Designing a minibinder against an IraD/Gp25-like domain-containing protein

Target sequence: MNYMVSIEESIKDILITPLGSRVMRPEYGSLLYTLIDRKIDDDFKIKLTRYTAEAISKWEKRVKLKGVRLNECKDNKLSITLLFENYGDLTMELGK

Starting binder: NPPPVKLKPMQVADLRELLAIARENGGDFEAAVRASPASPEDRALYERVYRDYPDLIAELARQ

This is the structural model for those sequences.
């Protein structure tokens, strides 16, 4: 029975949802929103990968994240490309 | 036939929890949903799925 949203829709929802914002499910979402206004340094890059991997692995079990590529972080937008072991690349934007 | 429903993983987790709560409280799913902190949109979705998709509800209740 195929009652699940697409993998792309699921991942977009997980990553754009601020962790703690879903009252019934406060562990759902990611911390990526905290990176949108930050400078791109080594700490930023480590957090980008960690926050993305932790959120996806917890909530989207149909794929396994292999890596995260930063495309752009400016004008209150964060653009990333997600690389998966057994699924095609996904590019998405987060932002205000 | 109602249109196919598509659920996010978090909504599946919510439905399973609400079904478990309803079982513990006399089978009243509507009361479990109404008492939950889910958004109004999610609460309406959960009640619609319970009403209109009994085979899906049965599957979610098993696992």

All structures and binding changes here are a model's predictions for each variant, not measurements.

Problem 1. The starting binder is the first template. What happens on mutating its loop residues leucine 7 to arginine and alanine 38 to serine, along with arginine 16 to glutamine in helix 1?

Solution. Binding is predicted to weaken greatly. In the template, Leu7 pairs its backbone with those of target Tyr3 and Val5, while the other two residues only graze the target. The variant cannot be placed reliably, so its contacts are unknown and no single mutation can be blamed.

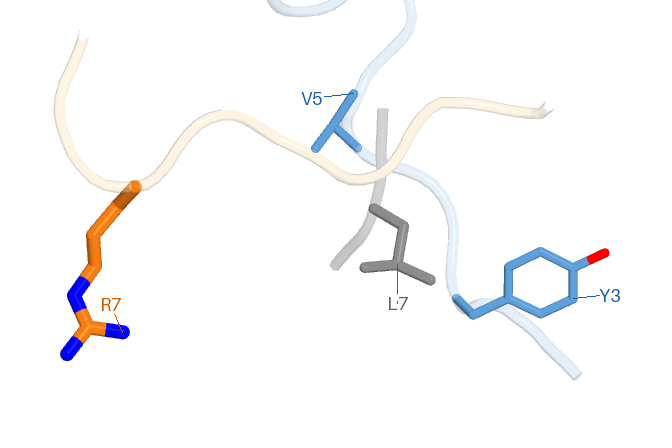
Leucine 7 to arginine, overlaid on the template's pose, with the old side chain gray, the new one orange and target Tyr3 and Val5 blue. These views use one predicted model apiece and draw its polar contacts as dashes; the description keeps to bonds found in a majority of the models.

Problem 2. How does the binder fare with leucine 7 to serine and, in helix 1, aspartate 14 to asparagine?

Solution. The calculation strongly disfavors the pair and finds no dependable binding arrangement. Binder Asp14 normally rests against target Met24 and forms a salt bridge with target Arg25. Asparagine is similar in size but neutral, so the lost charge may matter, as may the smaller side chain at position 7.

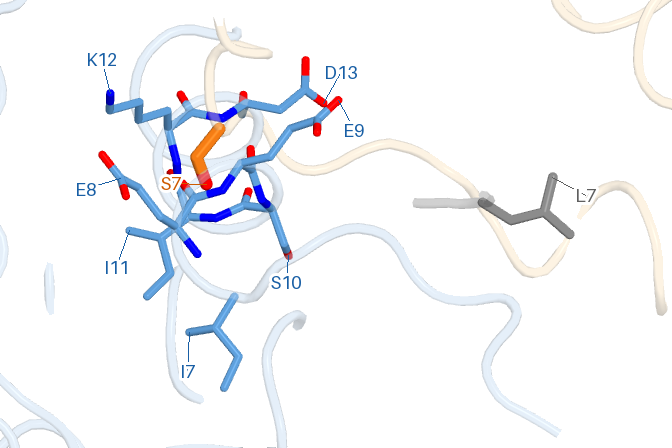
Leucine 7 to serine, overlaid on the template's pose, with target residues Ile7 through Asp13.

Problem 3. What follows from aspartate 14 to phenylalanine, aspartate 42 to tyrosine in helix 3, and glutamate 59 to tryptophan in helix 4?

Solution. These mutations are expected to hurt. Binder Asp42 and Glu59 make only glancing contact in the template, whereas Asp14 pairs with target Arg25. Phenylalanine cannot form that salt bridge, a plausible cost, although the new complex is too uncertain to confirm it.

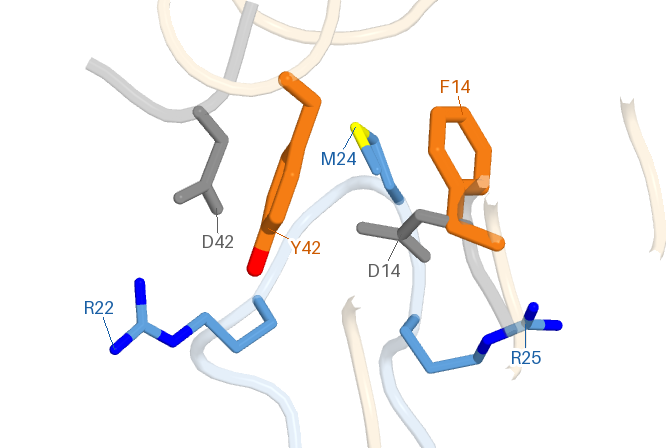
Aspartate 14 to phenylalanine and aspartate 42 to tyrosine, with target Arg22, Met24 and Arg25.

Problem 4. What is the effect of lysine 8 to threonine, in the opening loop, with valine 12 to isoleucine in helix 1?

Solution. The pair is predicted to strengthen binding, and this variant becomes the template. Binder Thr8 still touches target Val5 but gives up lysine's salt bridge to target Asp13. Binder Ile12, one carbon larger than valine, keeps target Tyr3 and also reaches Met4. Elsewhere, binder Pro9 and Leu56 lose target Met4 and Met1, respectively. Isoleucine's added hydrophobic contact may outweigh these losses, but neither mutation is tested alone.

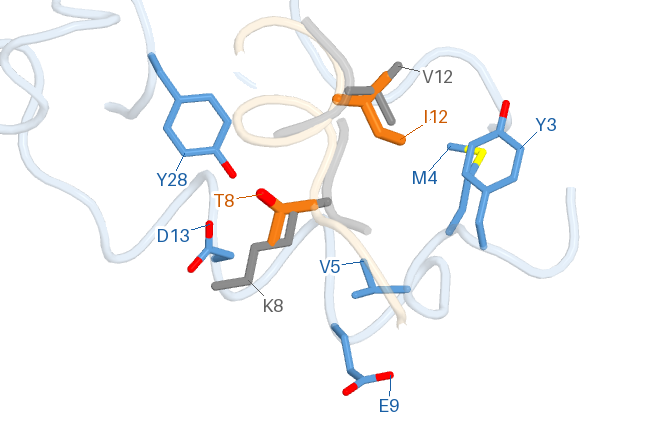
Lysine 8 to threonine and valine 12 to isoleucine, with target Tyr3, Met4, Val5 and Asp13.

Problem 5. Does it help or hurt to mutate glutamate 17 to aspartate in helix 1 and glutamine 63 to leucine at the binder's end?

Solution. It is expected to hurt. Binder Asp17 retains the salt bridge to target Arg25, and position 63 has no lasting contact in either form. The contacts do not explain this result.

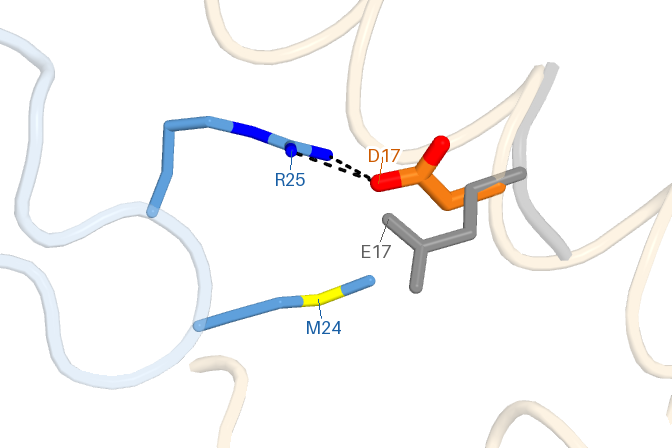
Glutamate 17 to aspartate, with target Met24 and Arg25.

Problem 6. What does methionine 10 to tyrosine, in helix 1, do by itself?

Solution. A large loss of binding is predicted. Like methionine, binder Tyr10 lies against target Arg22, Arg25 and Tyr28, but binder Leu18 loses contact with target Met24. In this template, the rigid ring may shift the helix without earning a new interaction.

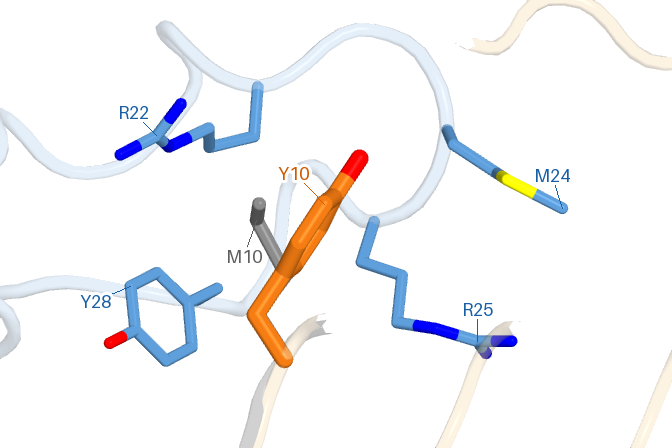
Methionine 10 to tyrosine, with target Arg22, Met24, Arg25 and Tyr28.

Problem 7. How do lysine 6 to valine, in the opening loop, and proline 9 to tyrosine, at the start of helix 1, affect the design?

Solution. The calculation disfavors them. Binder Val6 touches target Met4 and Val5 but lacks lysine's hydrogen bond to the backbone of target Asn2. Binder Pro9 sits against target Ser10 and Trp59, while its replacement meets Met4, Trp59 and Glu60. The new contacts apparently fail to repay the loss of the hydrogen bond or of proline's rigidity.

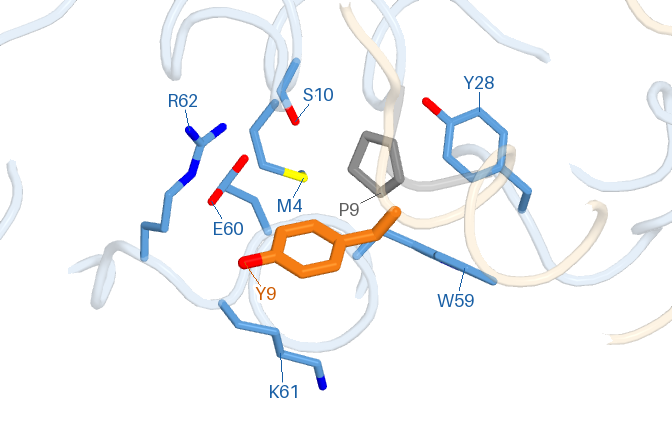
Proline 9 to tyrosine, with target Met4, Ser10, Trp59 and Glu60.

Problem 8. What comes of combining lysine 6 to alanine, methionine 10 to phenylalanine and isoleucine 12 to valine?

Solution. This set is expected to hurt badly, and it yields no trustworthy complex. Alanine cannot supply the side-chain hydrogen bond to target Asn2, valine may no longer reach target Met4, and phenylalanine stiffens the side chain facing target Arg22 and Arg25. Any of these could contribute.

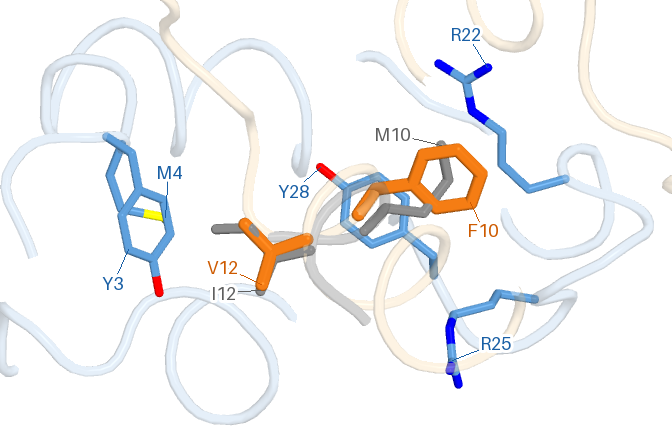
Methionine 10 to phenylalanine and isoleucine 12 to valine, with target Tyr3, Met4, Arg22, Arg25 and Tyr28.

Problem 9. What happens with glutamate 17 to tyrosine plus glutamine 63 to leucine?

Solution. Predicted binding weakens sharply, and the binder's placement becomes uncertain. Tyrosine cannot replace the salt bridge from binder Glu17 to target Arg25. Round 5 carries the same Leu63 but keeps an acid at position 17 and suffers less, which suggests that the negative charge matters.

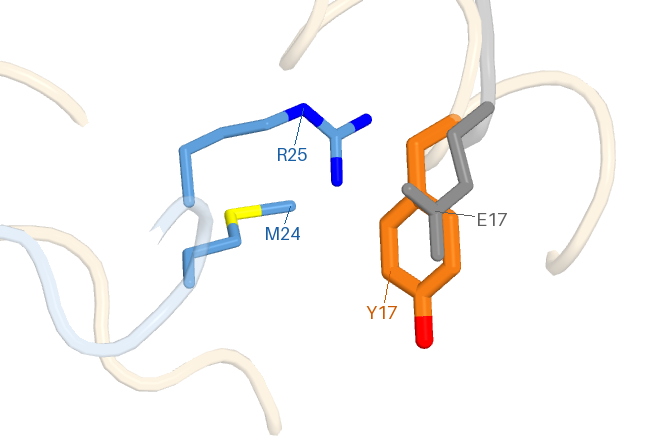
Glutamate 17 to tyrosine, with target Met24 and Arg25.

Problem 10. How does the design respond to lysine 6 to glutamate alone?

Solution. This mutation is heavily disfavored by the calculation, which settles on no reliable complex. Glutamate cannot donate lysine's hydrogen bond to the backbone of target Asn2, and target Glu9 may repel it. A need for lysine's amino group would also fit rounds 7 and 8.

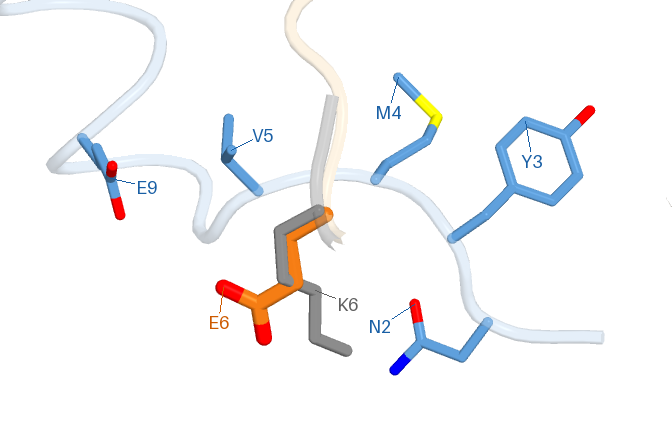
Lysine 6 to glutamate, with target Asn2, Met4, Val5 and Glu9.

Problem 11. What results from threonine 8 to lysine, methionine 10 to glutamine and, in helix 3, glutamate 47 to leucine?

Solution. Together they are expected to help, and all three enter the template. Binder Lys8 regains its salt bridge to target Asp13. Binder Gln10 stays against target Arg25 and Tyr28 while forming a hydrogen bond to Arg22. Position 47 has no persistent target contact before or after. The new polar interactions are a likely explanation, but the credit cannot be divided.

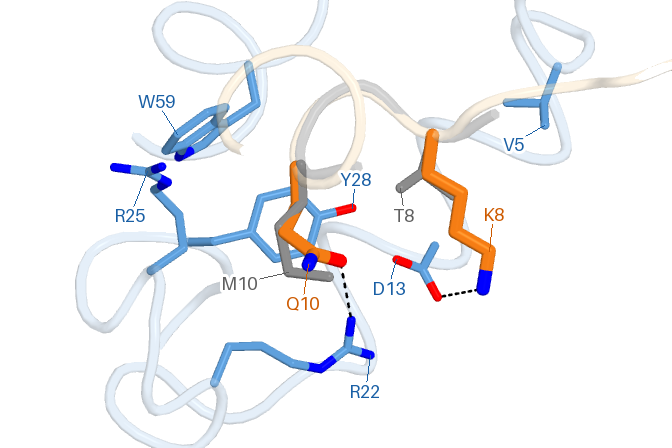
Methionine 10 to glutamine and threonine 8 to lysine, with target Val5, Asp13, Arg22, Arg25 and Tyr28.

Problem 12. What is the effect of lysine 8 to alanine with alanine 13 to valine in helix 1?

Solution. They are predicted to weaken binding. Binder Ala8 loses the salt bridge to target Asp13 and only brushes Val5. Binder Val13 still touches target Arg25 but loses alanine's backbone hydrogen bond to it and the contact with target Trp59. Binder Pro9 also leaves target Ser10. Both the missing charge and crowding by the branched valine are plausible causes.

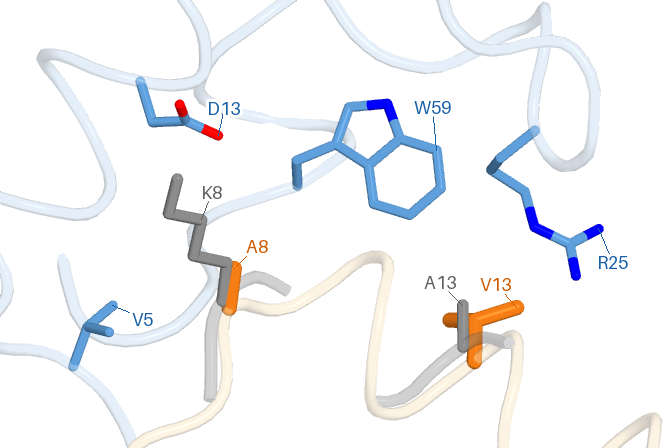
Alanine 13 to valine and lysine 8 to alanine, with target Val5, Asp13, Arg25 and Trp59.

Problem 13. What does glutamine 10 to tyrosine do by itself?

Solution. The calculation favors it, and it joins the template. Binder Tyr10 keeps a hydrogen bond to target Arg22 and now lies against that residue as well as Arg25 and Tyr28. Binder Asp42 gains a salt bridge to target Arg22. Tyrosine suits such a site because it offers arginine both a flat ring and a polar hydroxyl. This variant differs from that of round 6 only in having Lys8 and Leu47, so tyrosine's benefit appears to depend on one or both.

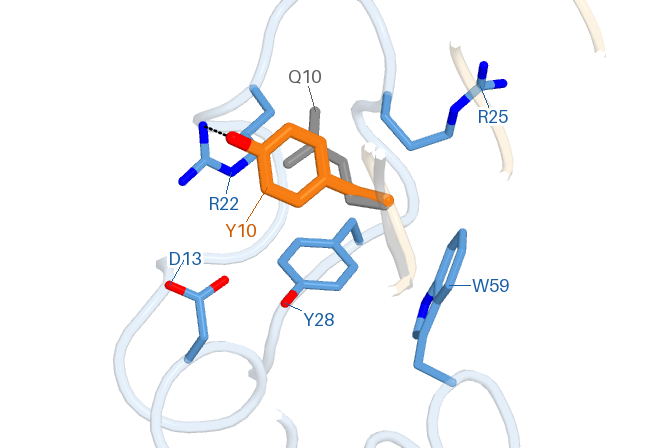
Glutamine 10 to tyrosine, with target Arg22, Arg25 and Tyr28.

Problem 14. How does the binder fare with the loop mutations leucine 7 to lysine, lysine 8 to leucine and alanine 38 to phenylalanine?

Solution. Much weaker binding is predicted. Position 7 keeps its backbone pairing and position 38 still touches target Met24, but binder Leu8 cannot form the salt bridge to target Asp13. Binder Pro9 and Ala13 both leave target Trp59, with Pro9 meeting target Met4, and binder Asp14 loses target Met24. This pattern suggests that helix 1 sits less well.

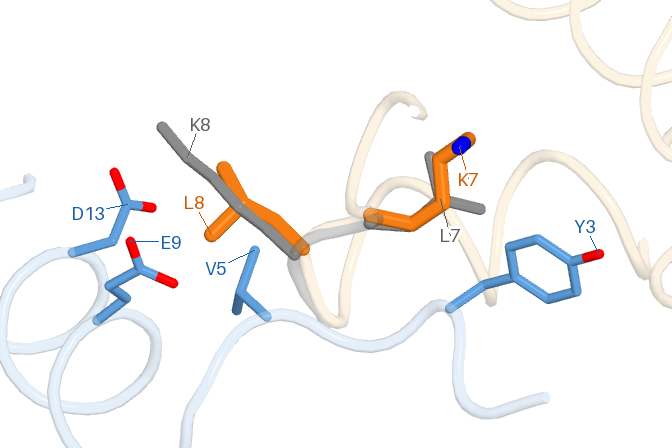
Lysine 8 to leucine and leucine 7 to lysine, with target Tyr3, Val5, Glu9 and Asp13.

Problem 15. What follows from tyrosine 10 to valine with alanine 38 to leucine?

Solution. The pair is expected to hurt considerably. Binder Val10 keeps tyrosine's neighbors but loses the hydrogen bond to target Arg22, and binder Ala13 sits less closely against target Arg25. Target Met24 still meets binder position 38 and exchanges binder Ser36 for Glu17. A new salt bridge from binder Asp14 to target Arg22 does not compensate. Losing the tyrosine is a likely cause, though Leu38 may contribute.

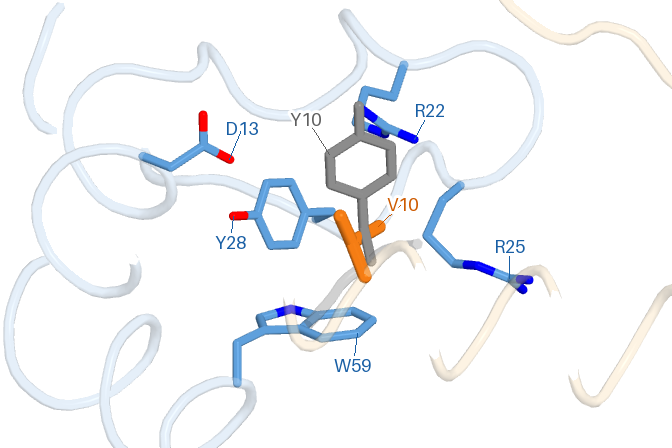
Tyrosine 10 to valine, with target Arg22, Arg25 and Tyr28.

Problem 16. How does the design respond to tyrosine 10 to glycine alone?

Solution. It is strongly disfavored by the calculation. Binder Gly10 scarcely reaches target Arg22, Arg25 or Tyr28. Target Arg22 finds other partners, a salt bridge with binder Asp14 and a hydrogen bond with binder Tyr46, but these seem a poor substitute for a filled site. Glycine may also destabilize the helix.

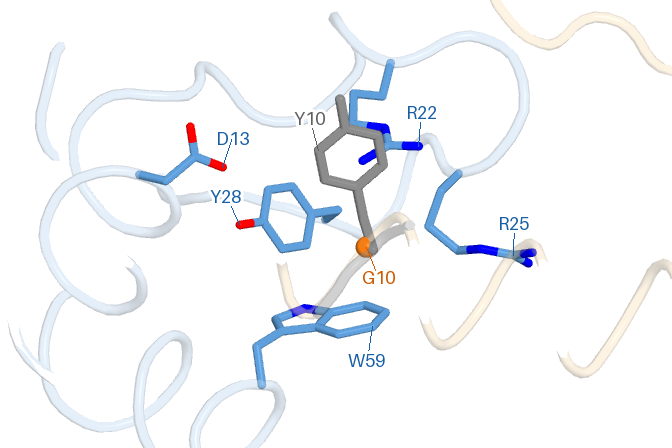
Tyrosine 10 to glycine, with target Arg22, Arg25 and Tyr28.

Problem 17. What happens with leucine 7 to phenylalanine and, in helix 1, leucine 18 to valine?

Solution. Binding is predicted to weaken. Binder Phe7 keeps the backbone pairing and adds contact with target Tyr3, and binder Pro9 gains target Met4. However, the shorter binder Val18 nearly loses target Met24, and binder Pro37 leaves target Val23. The losses on this hydrophobic patch may outweigh the gains.

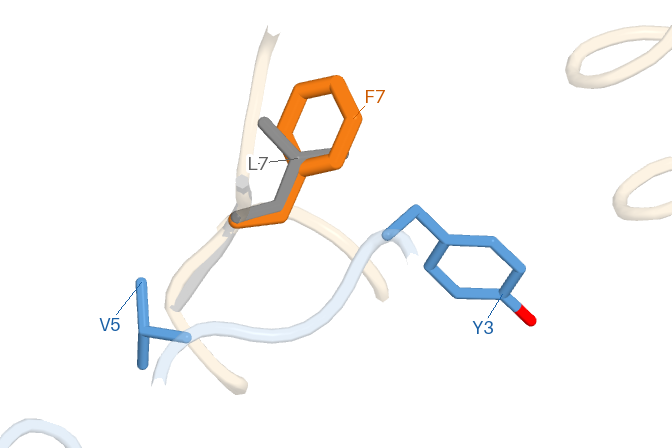
Leucine 7 to phenylalanine, with target Tyr3 and Val5.

The best design is the template from round 13: NPPPVKLKPYQIADLRELLAIARENGGDFEAAVRASPASPEDRALYLRVYRDYPDLIAELARQ

It differs from the start by methionine 10 to tyrosine, valine 12 to isoleucine and glutamate 47 to leucine, and is predicted to bind much more strongly, with a confidently modelled interface.

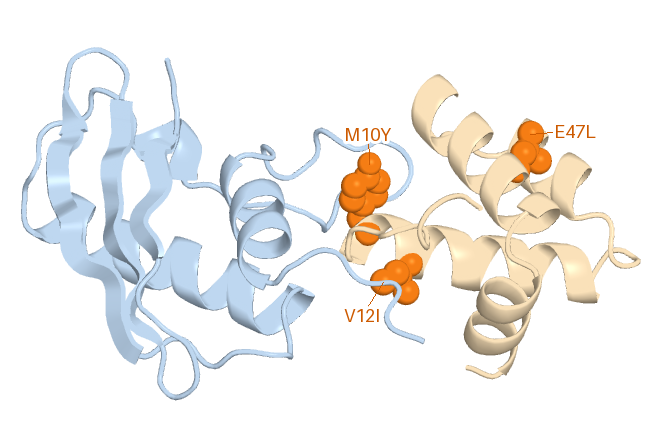
The final complex, with the target pale blue, the binder pale orange and the side chains that differ from the start as orange spheres.

The predictions favor a binder whose opening loop follows the target's first residues, with Lys6 hydrogen bonding to target Asn2, the backbone of position 7 pairing with target Tyr3 and Val5, and Lys8 meeting target Asp13. In helix 1 they favor Pro9 and a small Ala13 against target Trp59, and hydrophobic Ile12 against target Tyr3 and Met4. Binder position 10 does best with tyrosine among target Arg22, Arg25 and Tyr28, in a design that also carries Lys8 and Leu47. Acids at binder positions 14 and 17 complement target Arg25, another at 42 pairs with target Arg22, and binder Leu18 and loop residues 36 to 38 cover target Met24.

The clearest things to avoid are an acid at binder position 6 and an emptied site at position 10. Combined mutations also argue, less directly, against removing the acids that face target Arg25, replacing binder Leu7, enlarging binder Ala13 or Ala38, and shortening binder Leu18.